Target, a thioredoxin-like fold domain-containing protein from Gammaproteobacteria: MKITLVKKIKLDGSHCKKCEEVQQKLEATGQIDLIDEVLIADERDPSSQGMEIASLFNVDRAPFFLVERDGEAPEIHTVYFKFVKEVLNQKTREEDESKEILNDNPDLDFL

Starting nanobody, numbered sequentially rather than by an antibody scheme: QLQLVESGGGLVQAGGSMRLSCAASGFIGVGVVGWHRQAPGKQRELVAKIYGDDGDYDDSVKGRFTISRDNTKNTVYLQMNSLKVEDTAVYYCAAFLRIGYDSDMYWGQGTQVTVSS

Computed backbone of the complex, before any changes:
């Protein structure tokens, strides 16, 4: 299983807010050690690897996780707590899951 | 290295049909393969993608375009029916493949599709 985190850089050269929040959660939990690769979807460069992957998989949000398993279609995960629960098989608090779901639309960094 | 070559583009009248081909120099049966298009002055956009036999389509082409593949020829097809002037673009084949331990994107050079009214 290979796990790739794709993060966005905005036109002004700053990282998206949601990308920073997810990065901090991955670091605080030690989950960053389970991420095999971090790619950048740079809005200033449509040919950046993250932008190309987002285009092929029709991903409209950042950050996202690309999960590859032998013999299976690649999976896209855009919700951090669902990724942790379903891919990493780690427990999450129900309150934290609910907050993330409710906030996805107002705080989304669209691609 | 894997190479993708698009063919089948050209000039067609609105309402007509056209089939694009994306021929690969190697086996692509386990990859995600998609067709993108770029109209003049616009960003490149995904039109359709296929994994296995499962096709997925942009809303603007649903019911008009069909993506398919023939693994015996290492070729992916885009059948385009009921073409509109707004379908005019350069069409690119792209593949996401895992080769050994690495995964990578591969792009063709593009084929022009021009739909005249």
């Amino acid at each position: 299983m290979k796990i790739t985190l794709v993060k966005k850089i905005k036109l002004d050269g700053s990282h998206c807010k949601k990308c920073e929040e997810v990065q901090q959660k991955l670091e605080a939990t030690g989950q960053i050690d389970l991420i095999d690769e971090v790619l950048i979807a740079d809005e200033r460069d449509p040919s950046s690897q993250g932008m190309e992957i987002a285009s092929l998989f029709n991903v409209d949000r950042a950050p996202f996780f690309l999960v590859e398993r032998d013999g299976e279609a690649p999976e896209i995960h855009t919700v951090y707590f669902k990724f942790v629960k379903e891919v990493l098989n780690q427990k999450t608090r129900e309150e934290d899951e609910s907050k993330e779901i409710l906030n996805d639309n107002p705080d989304l960094d669209f691609l | 290295q894997l190479q993708l070559v698009e063919s089948g583009g050209g000039l067609v009248q609105a309402g007509g049909s056209m089939r694009l081909s994306c021929a690969a120099s190697g086996f692509i049966g386990v990859g995600v393969v998609g067709w993108h298009r770029q109209a003049p002055g616009k960003q490149r956009e995904l039109v359709a993608k296929i994994y296995g036999d499962d096709g997925d389509y942009d809303d603007s082409v649903k019911g008009r375009f069909t993506i398919s593949r023939d693994n015996t020829k290492n070729t992916v097809y885009l059948q385009m029916n009921s073409l509109k002037v707004e379908d005019t673009a350069v069409y690119y084949c792209a593949a996401f493949l895992r080769i050994g331990y690495d995964s990578d994107m591969y792009w063709g050079q593009g084929t022009q599709v021009t739909v005249s009214s």

Every structure and binding verdict here comes from prediction, not measurement.

## Round 1

Q: What happens when the nanobody takes Tyr51Phe, Arg98Tyr, Ser103Thr and Asp104Phe together?

A: The variant scores far below the starting parent sequence and cannot be placed reliably on the target. In the parent, Tyr51 hydrogen-bonds to the backbone of target Glu72 and Ala73, Arg98 pairs with target Asp70, and Ser103 bonds to target Glu68. Disturbing several polar links at once may explain the drop.

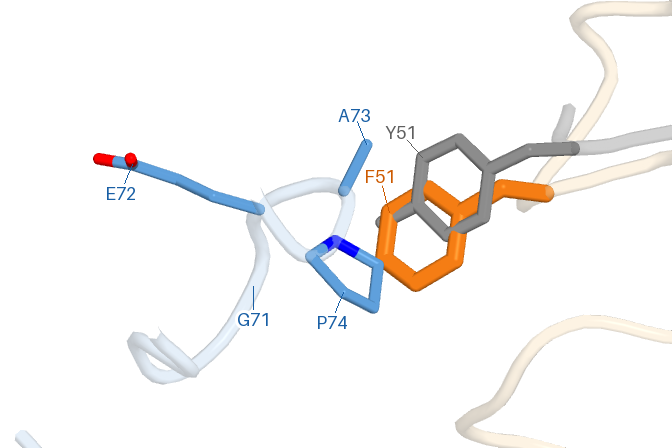
Tyr51Phe beside target Gly71 to Pro74, with the old side chain gray, the new one orange and the target blue. Throughout, dashed lines are the polar contacts of just the one model drawn; the text counts only contacts that most of the models share.

## Round 2

Q: How do Gly31Ala in CDR1 and Phe96Tyr, Leu97Ile and Tyr101Arg in CDR3 fare?

A: They are predicted to diminish binding sharply. Only Phe96 had substantial contacts, against target Ile53, Phe57, Leu66 and Glu68, but without a dependable model of the variant, no single mutation can be blamed.

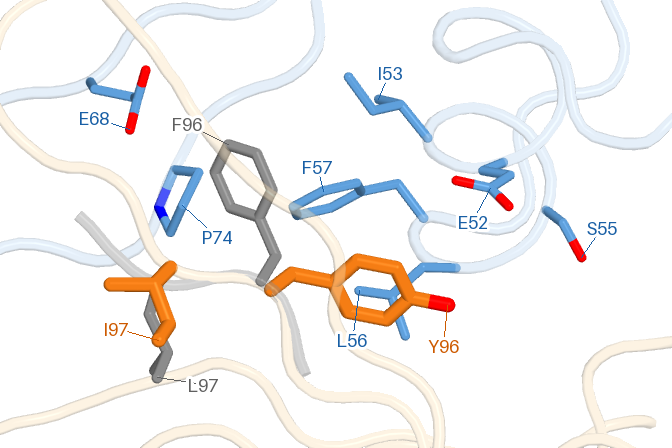
Phe96Tyr and Leu97Ile overlaid on the parent's pose, near target Ile53, Phe57 and Glu68.

## Round 3

Q: What follows from Lys49Trp and Tyr51Leu in CDR2?

A: The calculation strongly disfavors them. Lys49 hydrogen-bonded to the backbone of target Phe57, and Tyr51 to the target's Glu72 loop. No trustworthy complex emerges, perhaps because those backbone groups lose their amine and hydroxyl partners.

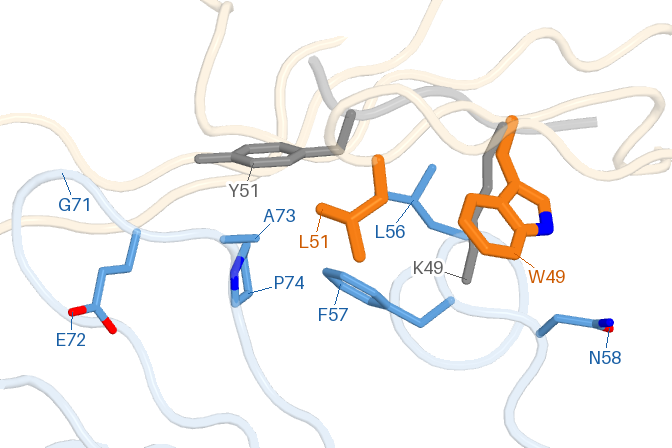
Lys49Trp and Tyr51Leu with target Phe57, Glu72 and Pro74.

## Round 4

Q: What does Tyr51Lys do alone?

A: It scores far below the parent sequence, and its placement is uncertain. Lysine can donate hydrogen bonds but lacks the flat ring that rested on target Glu72, Ala73 and Pro74, so shape probably matters here too.

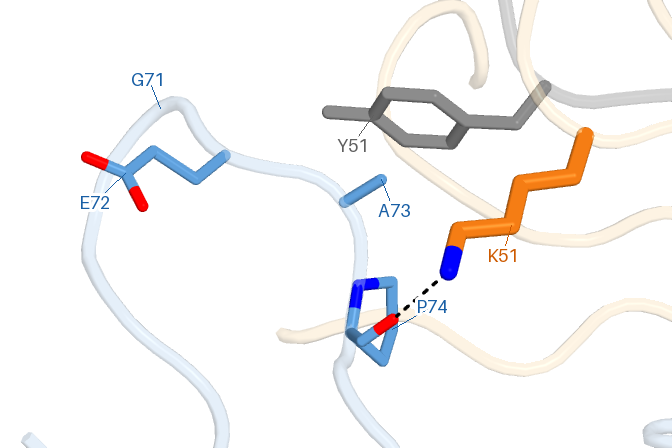
Tyr51Lys beside target Gly71 to Pro74.

## Round 5

Q: How does the nanobody respond to Lys49Met with Met105Lys?

A: Predicted binding diminishes greatly, leaving no clear docking arrangement. Position 49 loses the amine that bonded to the target backbone, while position 105 puts a charge where methionine lay against target Glu52 and Leu56. Either could be costly.

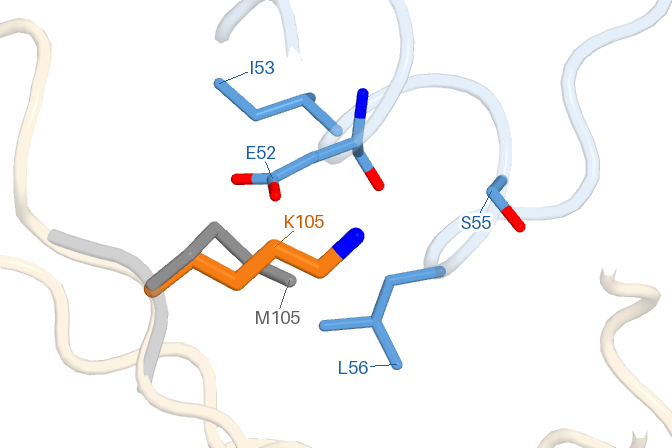
Met105Lys overlaid on the parent's pose, near target Glu52 and Leu56.

## Round 6

Q: What is the effect of Arg98Asn in CDR3?

A: This lone mutation is heavily disfavored by the calculation. Short, neutral asparagine cannot reproduce arginine's salt bridge with target Asp70. The new contacts are unresolved, but that bridge looks like an anchor.

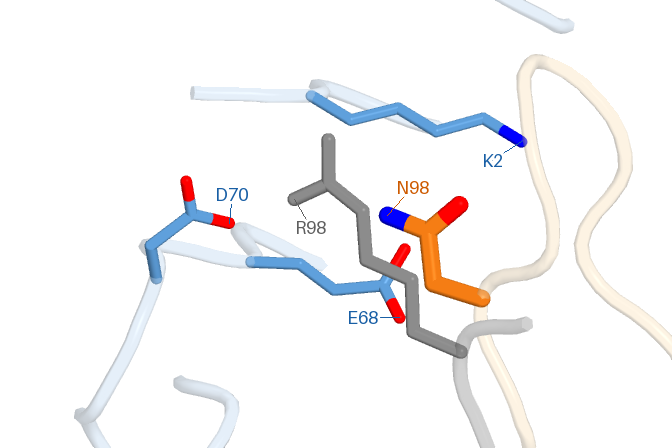
Arg98Asn with target Lys2, Glu68 and Asp70.

## Round 7

Q: Where do Val33Thr, Gly34Ala, Phe96Gly and Tyr101Trp leave the design?

A: It scores far below the parent sequence, with no reliable geometry. Val33 and Gly34 only grazed target Leu56, as Tyr101 did target Lys2. Stripping the Phe96 ring from its hydrophobic patch is a plausible cause, though not isolated.

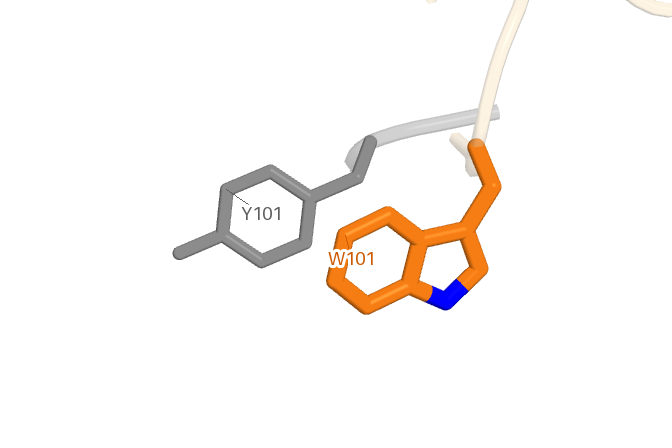
Tyr101Trp overlaid on the parent's pose, with no target residue close enough to draw.

## Round 8

Q: What about Val33Asp, Ala94Met, Phe96Leu and Asp102Asn?

A: The set is predicted to diminish binding severely. It adds charge at 33 and bulk at 94, both near hydrophobic target Leu56, and removes the ring at 96. With no credible complex, these remain competing explanations.

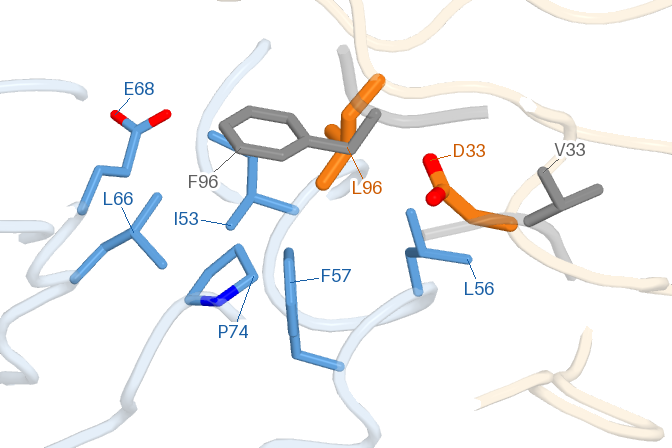
Phe96Leu and Val33Asp overlaid on the parent's pose, near target Leu56, Phe57 and Leu66.

## Round 9

Q: How does Phe96Leu fare alongside Gly31Ala, Tyr101Arg and Asp102Glu?

A: The calculation strongly disfavors this variant and cannot settle its position. Leucine may cover target Phe57 and its neighbors less well than a ring does, but the accompanying mutations cloud that reading.

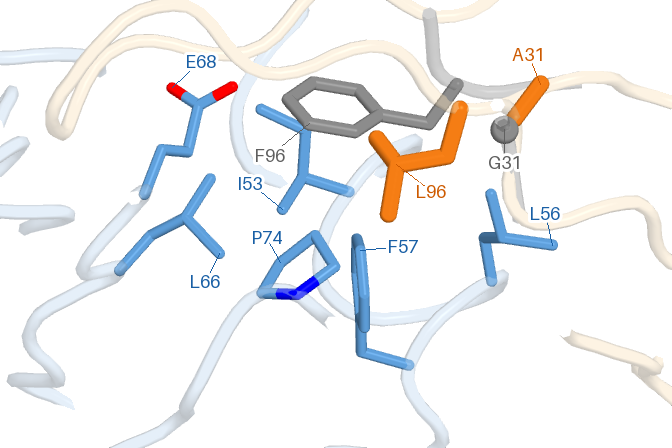
Phe96Leu and Gly31Ala overlaid on the parent's pose, near target Ile53, Phe57 and Pro74.

## Round 10

Q: What does the single added methyl group of Gly34Ala do?

A: It is predicted to diminish binding. Gly34 only brushes target Leu56, and the variant gives no firm structure to inspect. There may be little room for a side chain here, or the backbone may need glycine's flexibility.

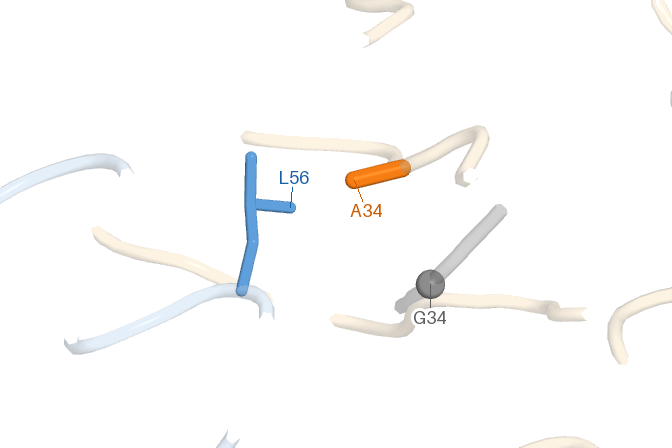
Gly34Ala beside target Leu56.

## Round 11

Q: What comes of Asp56Glu in CDR2?

A: It scores above the parent sequence and is carried forward. The side chain keeps its charge and grows by one carbon. Neither version touches the target consistently, so its contacts do not explain the gain.

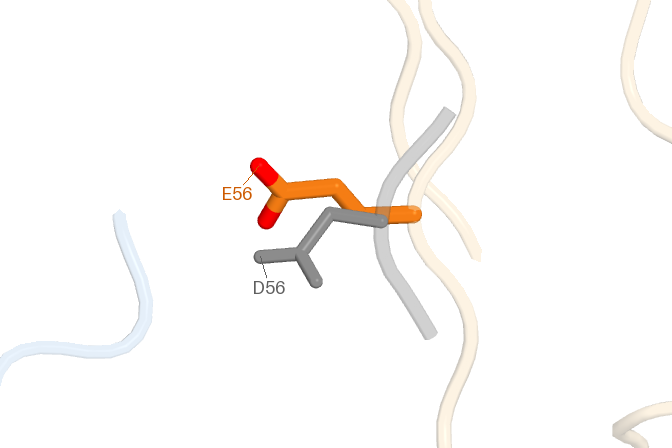
Asp56Glu, with no target residue close enough to draw.

## Round 12

Q: What if Gly31Ala, Leu97Ile and Tyr101Arg accompany the reversal Glu56Asp?

A: The variant scores far below the new parent sequence, with no dependable placement. It undoes the previous gain and replaces Tyr101, which now hydrogen-bonds to target Asp36. Gly31Ala recurs from rounds 2 and 9, suggesting an effect on CDR1 shape, although it is not tested alone.

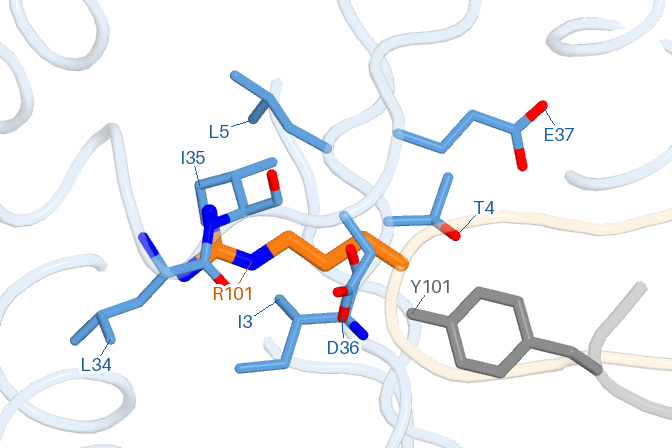
Tyr101Arg overlaid on the parent's pose, near target Thr4, Asp36 and Glu37.

## Round 13

Q: How do Tyr101Arg and Asp102Glu perform as a pair?

A: They are predicted to boost binding and join the parent sequence. Position 101 trades its hydrogen bond with target Asp36 for one from its own backbone to target Lys2, which residue 102 still only skims. The credit cannot be divided, but the same pair appeared in round 9, so the surrounding sequence matters.

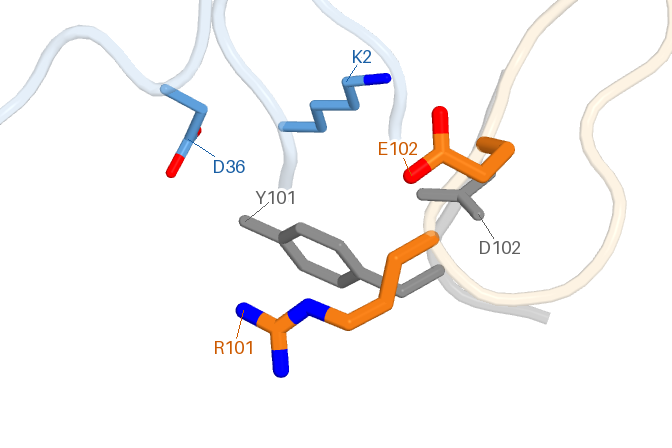
Tyr101Arg and Asp102Glu with target Lys2 and Asp36.

## Round 14

Q: What results from Met105Phe in CDR3?

A: It is strongly disfavored by the calculation. Both side chains lie against target Glu52, Ile53 and Leu56, so the contacts alone give no reason. Flexible methionine may fit this helix surface better than a rigid ring.

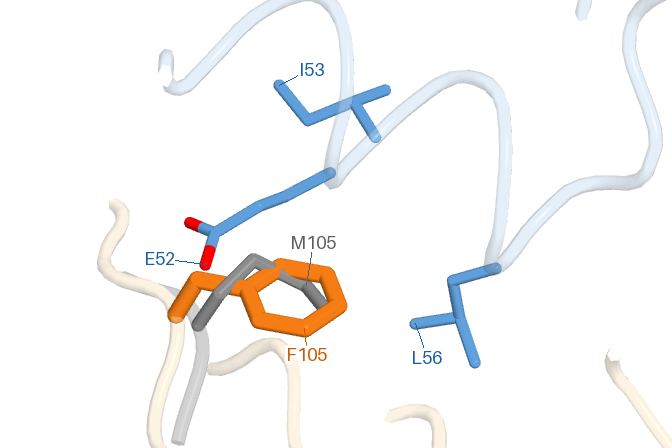
Met105Phe against target Glu52, Ile53 and Leu56.

## Round 15

Q: What do Val30Thr, Phe96Tyr, Leu97Ile and Asp104Asn do together?

A: The calculation favors them, and all four enter the parent sequence. Tyr96 keeps phenylalanine's packing and adds a hydrogen bond to target Glu68, while Thr30, Ile97 and Asn104 make no lasting contact. A ring tipped with a hydroxyl plausibly suits a hydrophobic patch edged by an acid, though its contribution is not isolated.

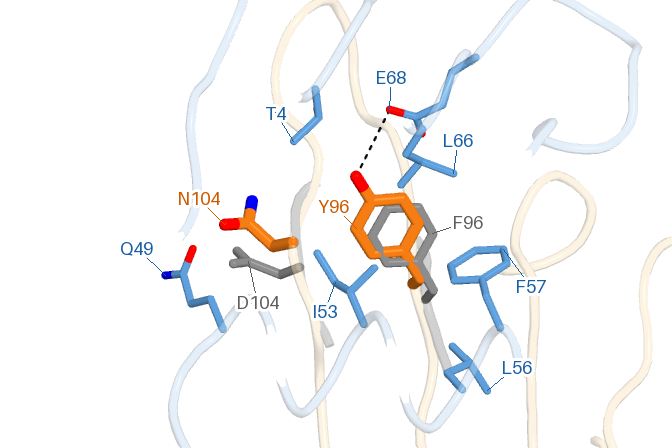
Phe96Tyr and Asp104Asn with target Gln49, Phe57 and Glu68.

## Round 16

Q: How are Val32Phe and Tyr96Arg received?

A: They score far below the parent sequence and yield no convincing complex. Val32 nestled among target Leu56, Phe57 and Pro74, where phenylalanine may be too large. Arginine at 96 could pair with target Glu68, but would also bring charge onto the hydrophobic patch.

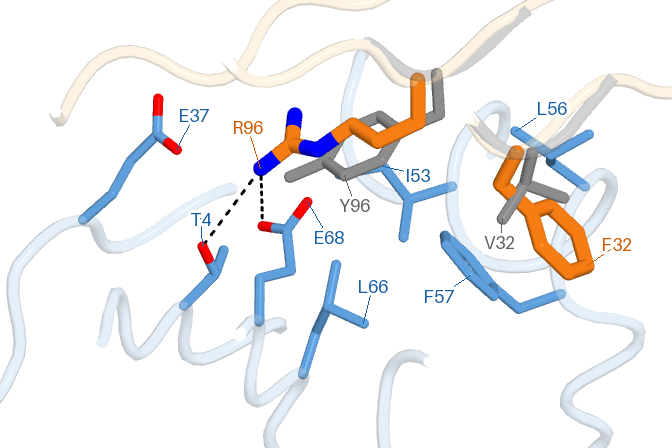
Tyr96Arg and Val32Phe with target Leu56, Phe57 and Glu68.

## Round 17

Q: What happens with Tyr96His and Ile99Glu?

A: The variant scores about level with the parent sequence, which is retained. His96 still meets target Ile53, Phe57 and Leu66 and bonds to target Glu68, while Glu99 makes no steady contact. Elsewhere, nanobody Arg44 gains a salt bridge to target Glu52. That may offset the loss of Arg101's links to target Lys2 and Asp36, and of Ser103's bond to that same lysine.

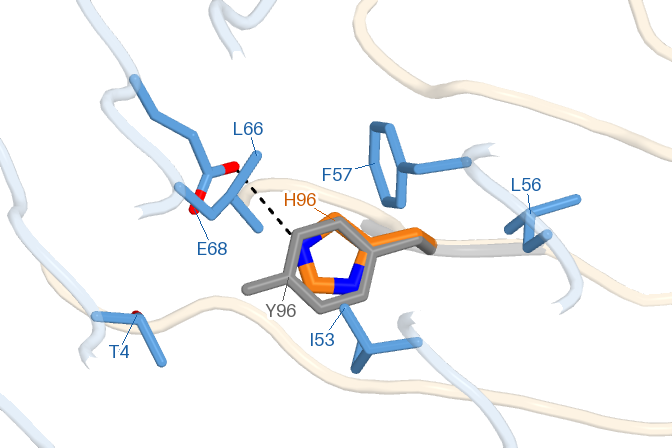
Tyr96His with target Ile53, Phe57, Leu66 and Glu68.

## Round 18

Q: What does Tyr96Thr do by itself?

A: It is predicted to diminish binding greatly, and the complex becomes uncertain. Threonine keeps a hydroxyl but is probably too short to cover the target's hydrophobic patch while reaching its Glu68.

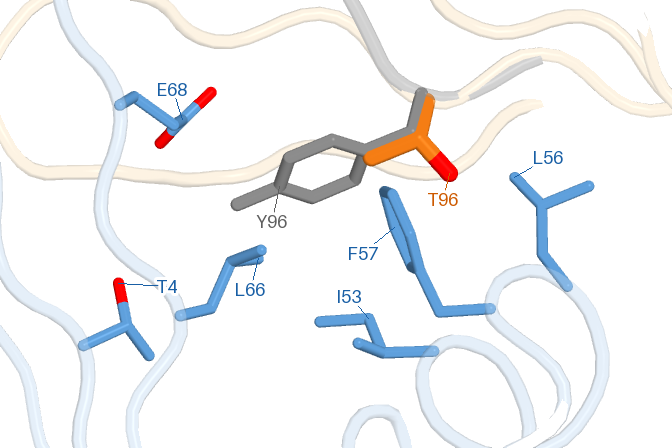
Tyr96Thr overlaid on the parent's pose, near target Phe57, Leu66 and Glu68.

## What the predictions favor

The best design is the parent sequence established in round 15: QLQLVESGGGLVQAGGSMRLSCAASGFIGTGVVGWHRQAPGKQRELVAKIYGDDGEYDDSVKGRFTISRDNTKNTVYLQMNSLKVEDTAVYYCAAYIRIGRESNMYWGQGTQVTVSS

It carries Val30Thr, Asp56Glu, Phe96Tyr, Leu97Ile, Tyr101Arg, Asp102Glu and Asp104Asn. It scores far above the start, and its interface is predicted with moderate confidence.

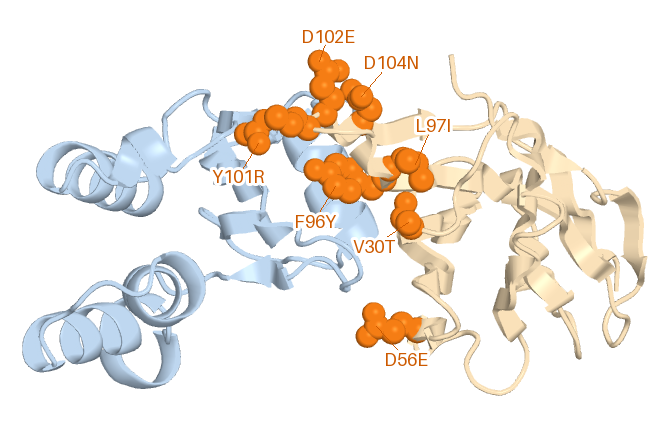
The final complex, with the target pale blue, the nanobody pale orange and the mutated side chains as orange spheres.

The predictions favor an aromatic ring at nanobody position 96, covering target Ile53, Phe57 and Leu66. Tyrosine also bonds to target Glu68, and histidine appears able to do likewise. Nanobody Val32, Leu46 and a flexible Met105 surround target Leu56, while framework His36 and Trp107 bond to target Ser55 and Glu52, respectively.

Around this core, the favored nanobody residues offer hydrogen bonds or positive charge: Lys49 and Tyr51 for the target backbone, Arg98 for target Asp70, Arg101 for target Asp36 and Lys2, and Ser103 for target Lys2 and Glu68.

Single mutations argue against alanine at nanobody position 34, lysine at 51, threonine at 96, asparagine at 98 and phenylalanine at 105. Combined mutations suggest, less firmly, leaving Gly31, Val32 and Lys49 alone and avoiding leucine, glycine or arginine at 96.